# Designing a minibinder against an ArsR-type helix-turn-helix protein

The target was an HTH arsR-type domain-containing protein, from a family best known for DNA-binding transcriptional regulators. Its site combined a helical surface with neighbouring strands and loops, and was rich in arginine.

Target sequence: MDYGCGVTTTAGYEAYEGAGELLRALSAPIRVAIVTELAGGERCVHELVDKLGAPQPLVSQHLRVLRGAGVVRGARRGREIAYTLVDEHIAHIVADAVSHAREAHVRERGSTAAAHDGGERAIEEKH

Starting binder, 64 residues: SKEAQIRQIEYHINEVLKPRLRALKRLLALTRDGDQREDIEIDIMSVEMSIRWYEDLLRRVKAA

Predicted structure:
Amino acid sequence: MDYGCGVTTTAGYEAYEGAGELLRALSAPIRVAIVTELAGGERCVHELVDKLGAPQPLVSQHLRVLRGAGVVRGARRGREIAYTLVDEHIAHIVADAVSHAREAHVRERGSTAAAHDGGERAIEEKH
Amino acid sequence: SKEAQIRQIEYHINEVLKPRLRALKRLLALTRDGDQREDIEIDIMSVEMSIRWYEDLLRRVKAA
């Protein structure tokens, strides 16, 4: 018996695989931040470095991951590389994920403010 | 230590980044598709920028 695992069409299952790869590429906080900045328009590498406050090789490494995943497109601008998002869907996905996280954080603080402790904040991680 | 930091930076430049740059340049020479060539050229530029950044860092560390 087939329980929803690629049973409908090859095209349908390929879309799930592609979406999964996209979400995997967006799973690091710095890559979320890069996409967020690019949602506002084309940015050169140095602009991203300045905005994010991160070393250039680290930013470049994550841009390579995003480019390899088809999330961003690079173009030569003299001695610099300028980046754009490949489409607006990516910007919307990331914006919604950030909004969701902010709303969950607000709800959590509201709940724990009435509770016994605030120890949950000690588990904050950067990923 | 300062000396260990210098060795780590030199290793990264000479044994990681420069070999990657050479491999990318060889790949570009074998690639005819225009879109693929452009993608490889972006990778080359990115590695070159990283090498320059580390070379600048190395100079600053040695001067300190």

All structures and effects described here came from computational prediction and an assessment of the modelled interface, and none was measured.

The starting binder lay against the target mainly through its second helix. Binder Ile42 and Met45 packed around target Ile81 on the strands, while Ser50, Trp53 and Tyr54 gathered around target Pro57. Binder Glu41 and Asp43 formed salt bridges with target Arg76 and Arg67, respectively. Each step made one substitution in the best design so far and was judged against that design.

## The surface around target Arg64 and Arg67

The first step, Arg20Glu in the binder's first helix, was predicted to improve binding by a large margin. Arg20 had held a positive charge close to target Arg64, and Glu20 formed a salt bridge with that same arginine. The reversal probably helped in two ways, removing a repulsion and putting an attraction in its place. This became the best design so far.

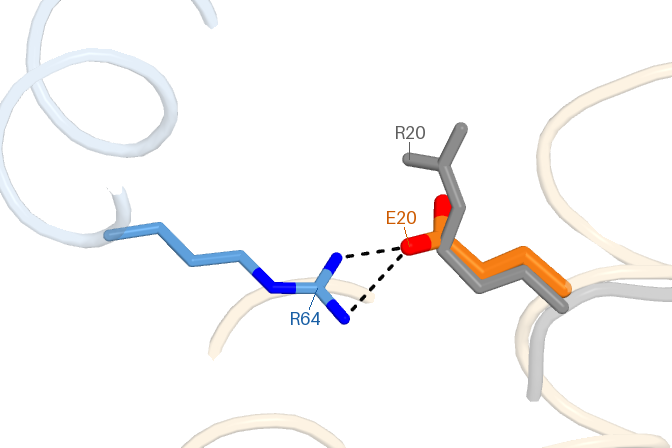
Arg20Glu beside target Arg64, with the old side chain in gray, the new one in orange and target residues in blue. These views use one predicted model apiece and draw its polar contacts as dashes; the description keeps to bonds found in a majority of the models.

Asp39Ile, in the second helix, gave a large predicted loss. Asp39 had made a salt bridge and a backbone hydrogen bond with target Arg67. With isoleucine there, the binder could not be placed reliably on the target, so there were no trustworthy new contacts to compare. A branched hydrocarbon cannot pair with an arginine's charge, which may have been the problem. Asp39 was retained.

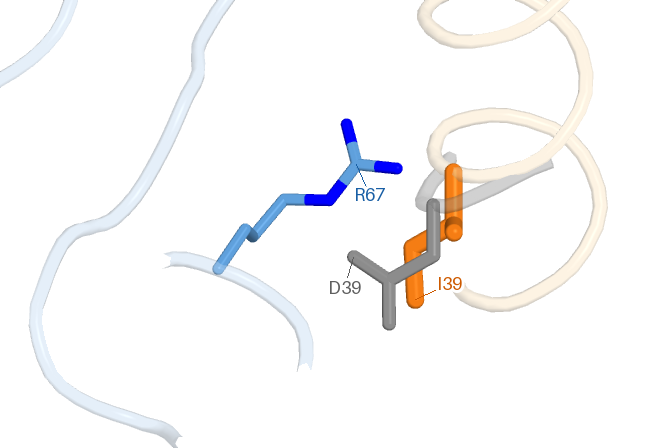
Asp39Ile shown with target Arg67.

Next came Asp43Glu, which was predicted to impair binding. In the best design so far, binder Asp43 rested against target Arg64 and formed salt bridges with Arg64 and Arg67. Glu43 did all the same things, so the contacts did not explain the loss. The extra methylene may have made the geometry less comfortable, and the shorter acid stayed.

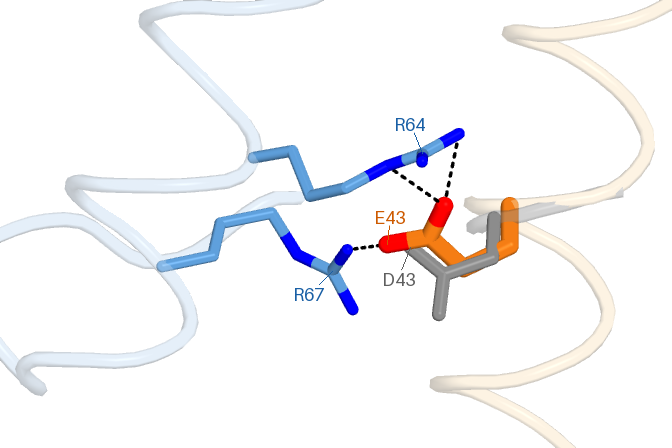
Asp43Glu with target Arg64 and Arg67.

The same lengthening at a nearby position, Asp39Glu, was predicted to be neutral. Glu39 preserved the salt bridge with target Arg67 but lacked the backbone hydrogen bond. Elsewhere, binder Glu41 came to rest against target Arg76, while binder Ile42 lost touch with target Ala75. In this setting either acid appeared able to serve Arg67, and the substitution was not carried forward.

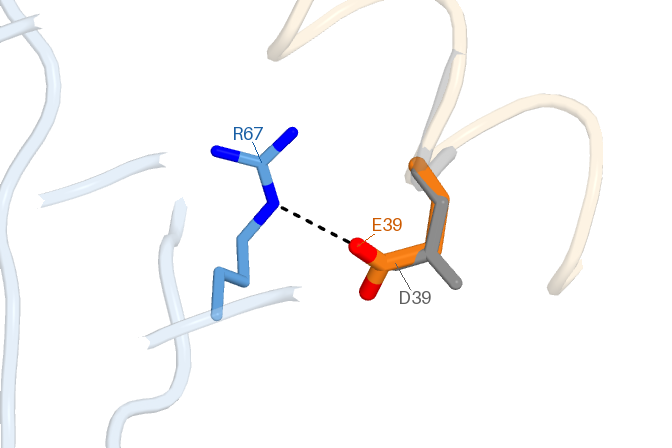
Asp39Glu next to target Arg67.

## The middle of the site, near target Ser60 and Ile81

Ser46Glu produced a predicted gain. The small binder serine had only grazed target Gln56, Ser60 and Ile81. Glutamate reached far enough to hydrogen bond with target Ser60 and Tyr83, and it also packed against Ser60 and Ile81. Its carboxylate suited the hydroxyl groups, while its methylenes offered some nonpolar surface.

These additions apparently outweighed what disappeared elsewhere: the backbone hydrogen bond from binder Asp39 to target Arg67, and the packing of binder Ile42 on target Ala75 and binder Met49 on target Ile81. Glu46 joined Glu20 in the best design so far.

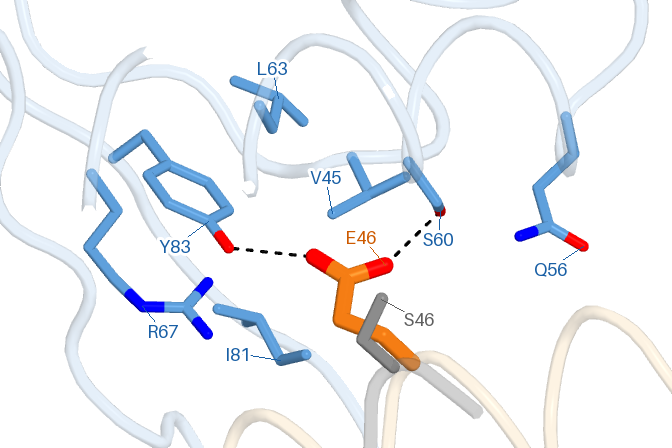
Ser46Glu among target residues including Gln56, Ser60, Ile81 and Tyr83.

With Glu46Asp, the design was expected to be a much weaker binder. Aspartate still hydrogen bonded to target Tyr83, but it gave up the contacts with Ser60 and Ile81, instead leaning on Arg64 and forming a salt bridge with Arg67. Binder Ser50 also lost its hydrogen bond to target Gln56, although binder Ile42 regained target Ala75.

A new salt bridge was therefore no guarantee of a better interface. Taken together, serine, aspartate and glutamate suggested that position 46 needed reach as well as a polar tip. Glu46 was kept.

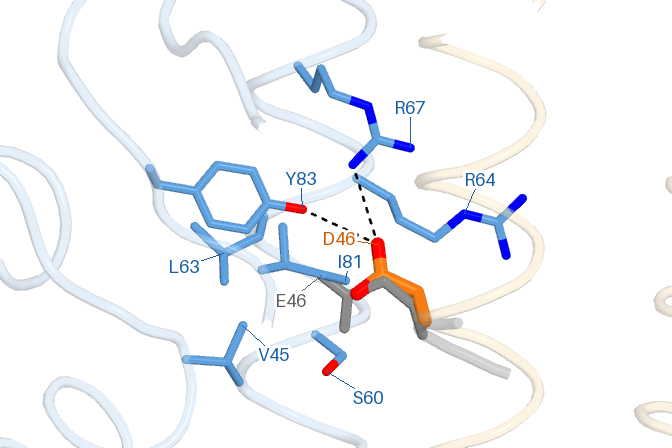
Glu46Asp with target residues including Ser60, Arg64, Arg67, Ile81 and Tyr83.

Predicted binding was weaker after Met49Leu. Both binder side chains packed against target Val45 and Gln56, so the visible differences lay elsewhere. Binder Glu41 lost its salt bridge with target Arg76 and binder Met45 left target Arg79, while binder Ile42 and Glu46 picked up packing on target Ala75 and Tyr83, respectively. Branched leucine may have seated the helix a little differently from flexible methionine, though the local contacts could not establish that. Met49 remained.

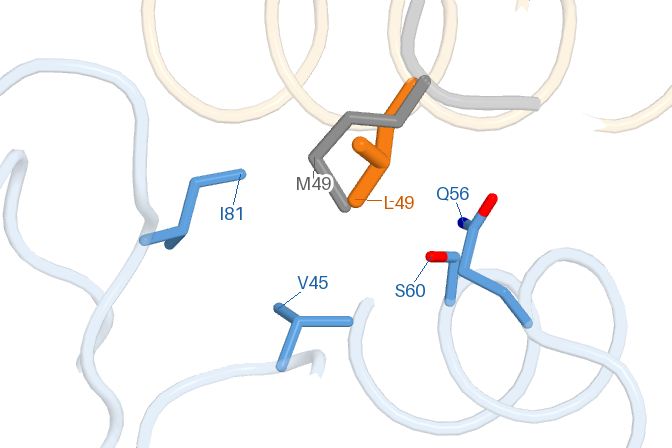
Met49Leu near target Val45, Gln56, Ser60 and Ile81.

Asp43Leu was predicted to be deleterious. Leucine lay against target Arg64 but could not reproduce the aspartate's salt bridges with Arg64 and Arg67. Binder Glu46 took over pairing with those arginines, abandoning its hydrogen bond to target Ser60 and its packing on Ser60 and Ile81.

One reading was that Asp43 satisfied the arginines and left Glu46 free to bind elsewhere. Since glutamate at 43 had also fared worse, both charge and size seemed to matter, and aspartate was retained.

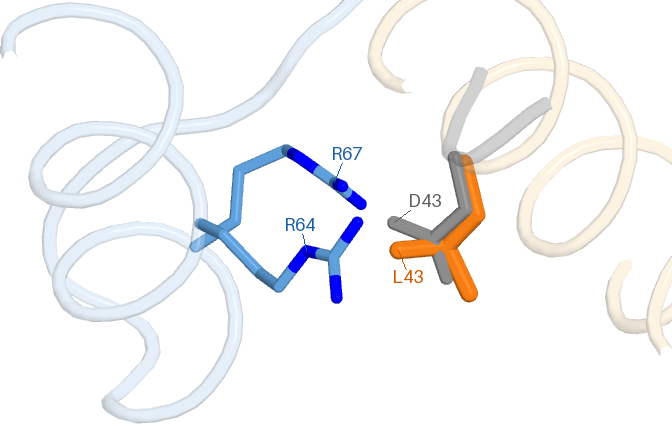
Asp43Leu facing target Arg64 and Arg67.

## The patch around target Pro57

Tyr54Val brought a predicted loss. The binder's tyrosine had packed against target Pro57, whereas valine hardly reached it. Aromatic rings often sit well against proline, and the smaller side chain probably left that surface poorly covered despite being hydrophobic. The best design so far kept Tyr54.

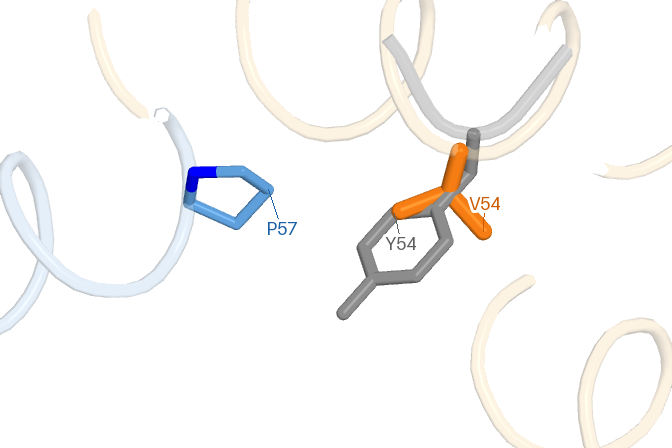
Tyr54Val beside target Pro57.

Ser50Asn left predicted binding about the same. Binder Ser50 had hydrogen bonded to target Gln56 and packed on Pro57, while Asn50 hydrogen bonded to target Ser60 instead. Binder Glu46 lost its own contacts with Ser60 and gained a salt bridge with target Arg67. Binder Asp39 recovered its backbone hydrogen bond to Arg67, binder Ile42 regained target Ala75, and binder Met45 lost target Arg79.

This looked like an even exchange, and it showed that the bond between binder Glu46 and target Ser60 could be traded away without a net predicted cost. Ser50 stayed.

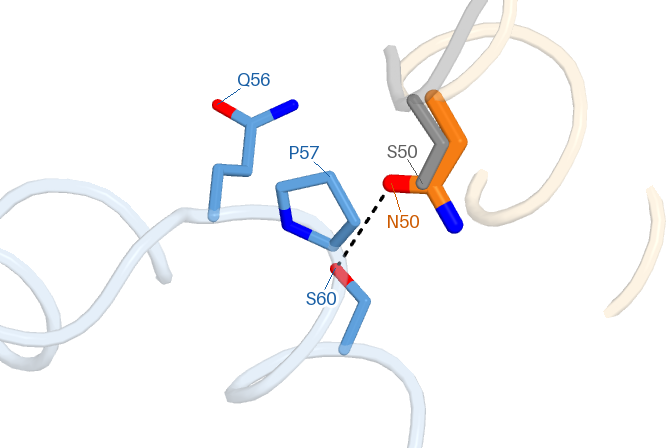
Ser50Asn with target Gln56, Pro57 and Ser60.

## The arginines of the target's strands and helix

Met45Arg was predicted to impair binding. Binder Met45 had packed across target Arg76, Arg79, Glu80 and Ile81. Arginine kept only the Ile81 packing and added a hydrogen bond to the backbone of target Gly78, while bringing its positive charge close to Arg76. The lost packing and the likely repulsion seemed to cost more than the hydrogen bond returned. Methionine, which can lie along an arginine's side chain without opposing its charge, was retained.

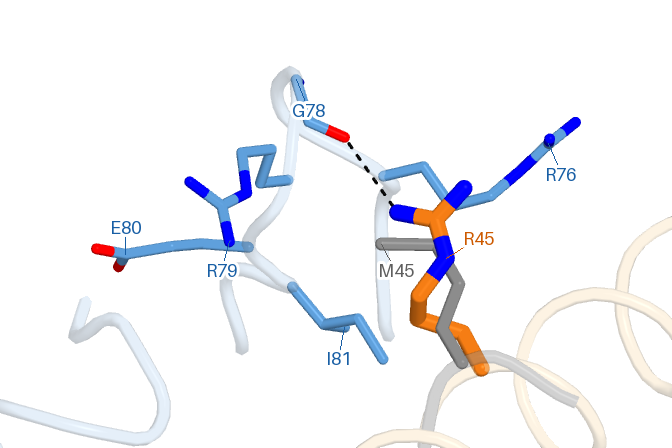
Met45Arg with target Arg76, Gly78, Arg79, Glu80 and Ile81.

Asp39Glu was then tried again, now in the design carrying Glu46, and was predicted to be beneficial. In this background binder Asp39 made only marginal contact with target Arg67. The longer Glu39 packed against that arginine and formed a salt bridge with it, and binder Asp43 gained packing on target Arg64.

The earlier neutral result made a useful comparison. At that point aspartate had already been paired with Arg67, leaving little for glutamate to add. Once the pairing had faded, the extra length probably became useful. The best design so far now carried Glu20, Glu39 and Glu46.

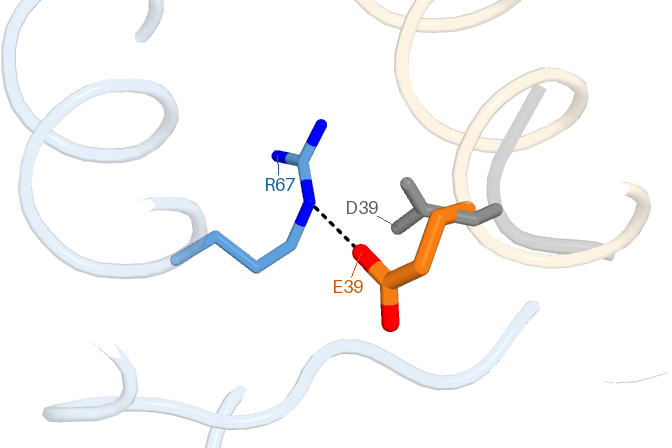
Asp39Glu in the Glu46 background, shown with target Arg67.

Glu20Ile was expected to make a weaker binder. The salt bridge with target Arg64 vanished, and Ile20 found no consistent partner on the target. Binder Asp43 stopped packing on Arg64, and binder Glu46 moved from target Ser60 to pack and pair with Arg67. Binder Glu39 gained a backbone hydrogen bond to Arg67.

Isoleucine avoided the original arginine's repulsion yet still fell short of glutamate, suggesting that the attraction itself contributed. Glu20 was kept.

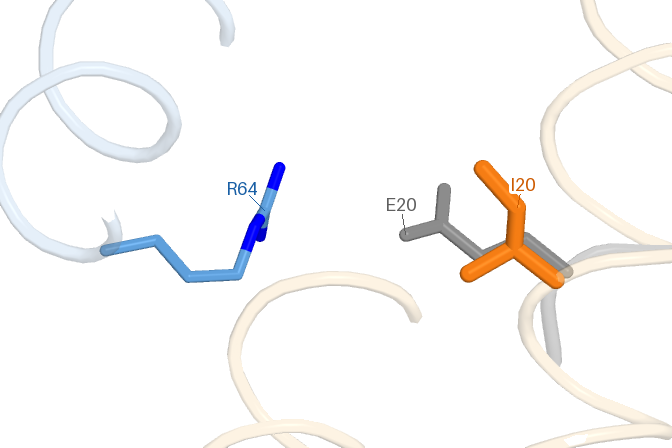
Glu20Ile near target Arg64.

## The rim of the interface and the binder's first helix

Ser50Thr was predicted to be neutral. Threonine preserved the serine's hydrogen bond to target Gln56 and its packing on Pro57. Binder Ile42 gained contact with target Ala75, while binder Glu38 lost a salt bridge with target Arg76 and binder Asp43 lost packing on target Arg64. Like asparagine, threonine suggested that this position tolerated different small polar residues. It was not adopted.

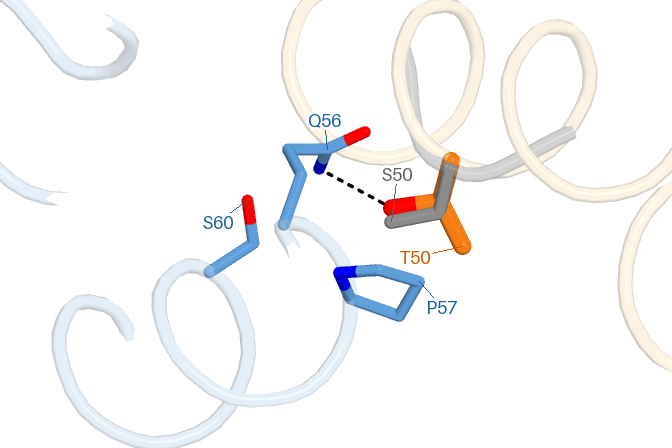
Ser50Thr with target Gln56, Pro57 and Ser60.

Asn14Glu, in the binder's first helix, made essentially no difference to predicted binding. Neither side chain held a lasting contact with the target. Added negative charge apparently offered little without a partner in reach, and Asn14 stayed.

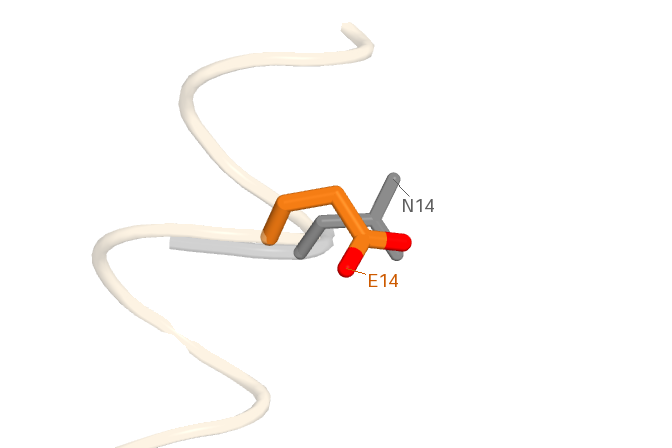
Asn14Glu, with no target residue close enough to be drawn.

Met45Trp resulted in a large predicted loss. Of the methionine's partners on the target, tryptophan held on to Ile81 and lost Arg76, Arg79 and Glu80. Target Arg76 also lost its salt bridge with binder Glu38 and its packing with binder Glu41. Binder Glu46 gave up its hydrogen bond to target Ser60, packing on Arg64 and pairing with Arg67 instead.

The rigid indole probably could not follow the surface as methionine did. Together with the arginine result, this pointed to a preference for a slender, flexible, uncharged side chain. Met45 remained.

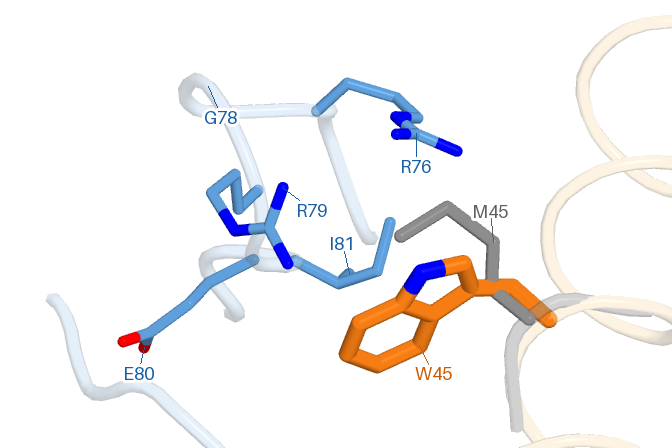
Met45Trp with target Arg76, Gly78, Arg79, Glu80 and Ile81.

Leu27Glu left predicted binding effectively unchanged. This first-helix position of the binder made no persistent target contact as either leucine or glutamate, so the new charge had no evident partner. The substitution was not carried forward.

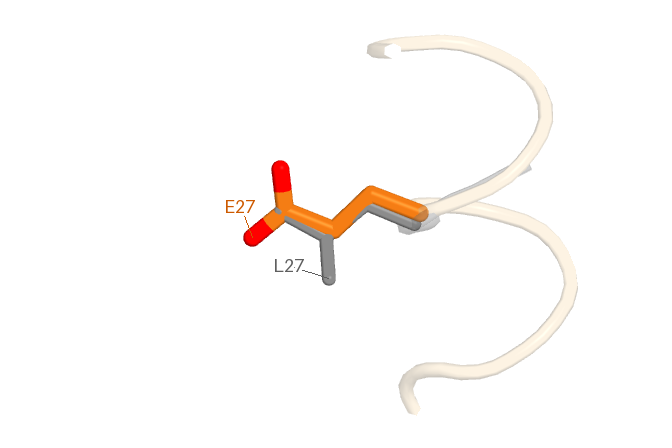
Leu27Glu, with no target residue near enough to appear.

## The whole interface

The best design overall carried Arg20Glu, Asp39Glu and Ser46Glu. It was expected to be a much stronger binder than the starting design, and its interface was predicted with confidence.

Final binder: SKEAQIRQIEYHINEVLKPELRALKRLLALTRDGDQREEIEIDIMEVEMSIRWYEDLLRRVKAA

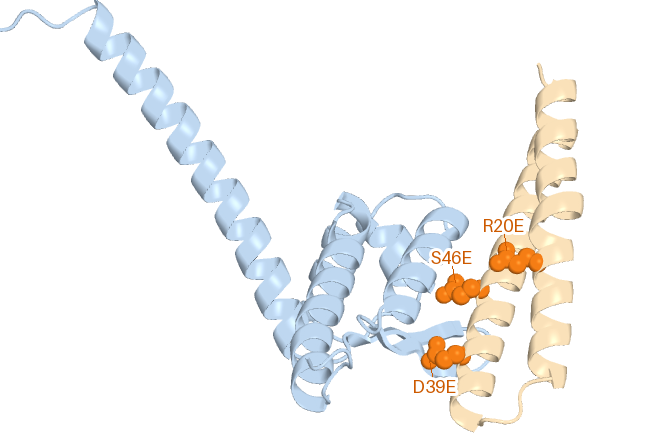
The final complex, with the target in pale blue, the binder in pale orange and the side chains that differ from the start as orange spheres.

For this target, the predictions favored acids placed within reach of its arginines and matched in length to each position. Binder Glu20 paired with target Arg64, Glu39 with Arg67, and the shorter Asp43 with both. At binder position 46 they favored glutamate, long enough to meet target Ser60 and Tyr83 while lying against Ile81.

Around this polar centre, they favored flexible methionines at binder positions 45 and 49, against the target's strands and Val45 respectively, and a tyrosine at 54 over target Pro57. Position 50 accepted serine, threonine or asparagine. Binder Ile42 on the strands, Trp53 along target Pro55 to Pro57, and Glu38 and Glu41 at target Arg76 also formed part of the modelled interface, though none was varied.

The predictions argued against positive charge beside target Arg64 or Arg76, hydrophobic replacements for the acids at binder positions 20, 39 and 43, a bulky ring at 45, and shorter side chains at 46 or 54. Extra acids away from the interface brought no predicted benefit.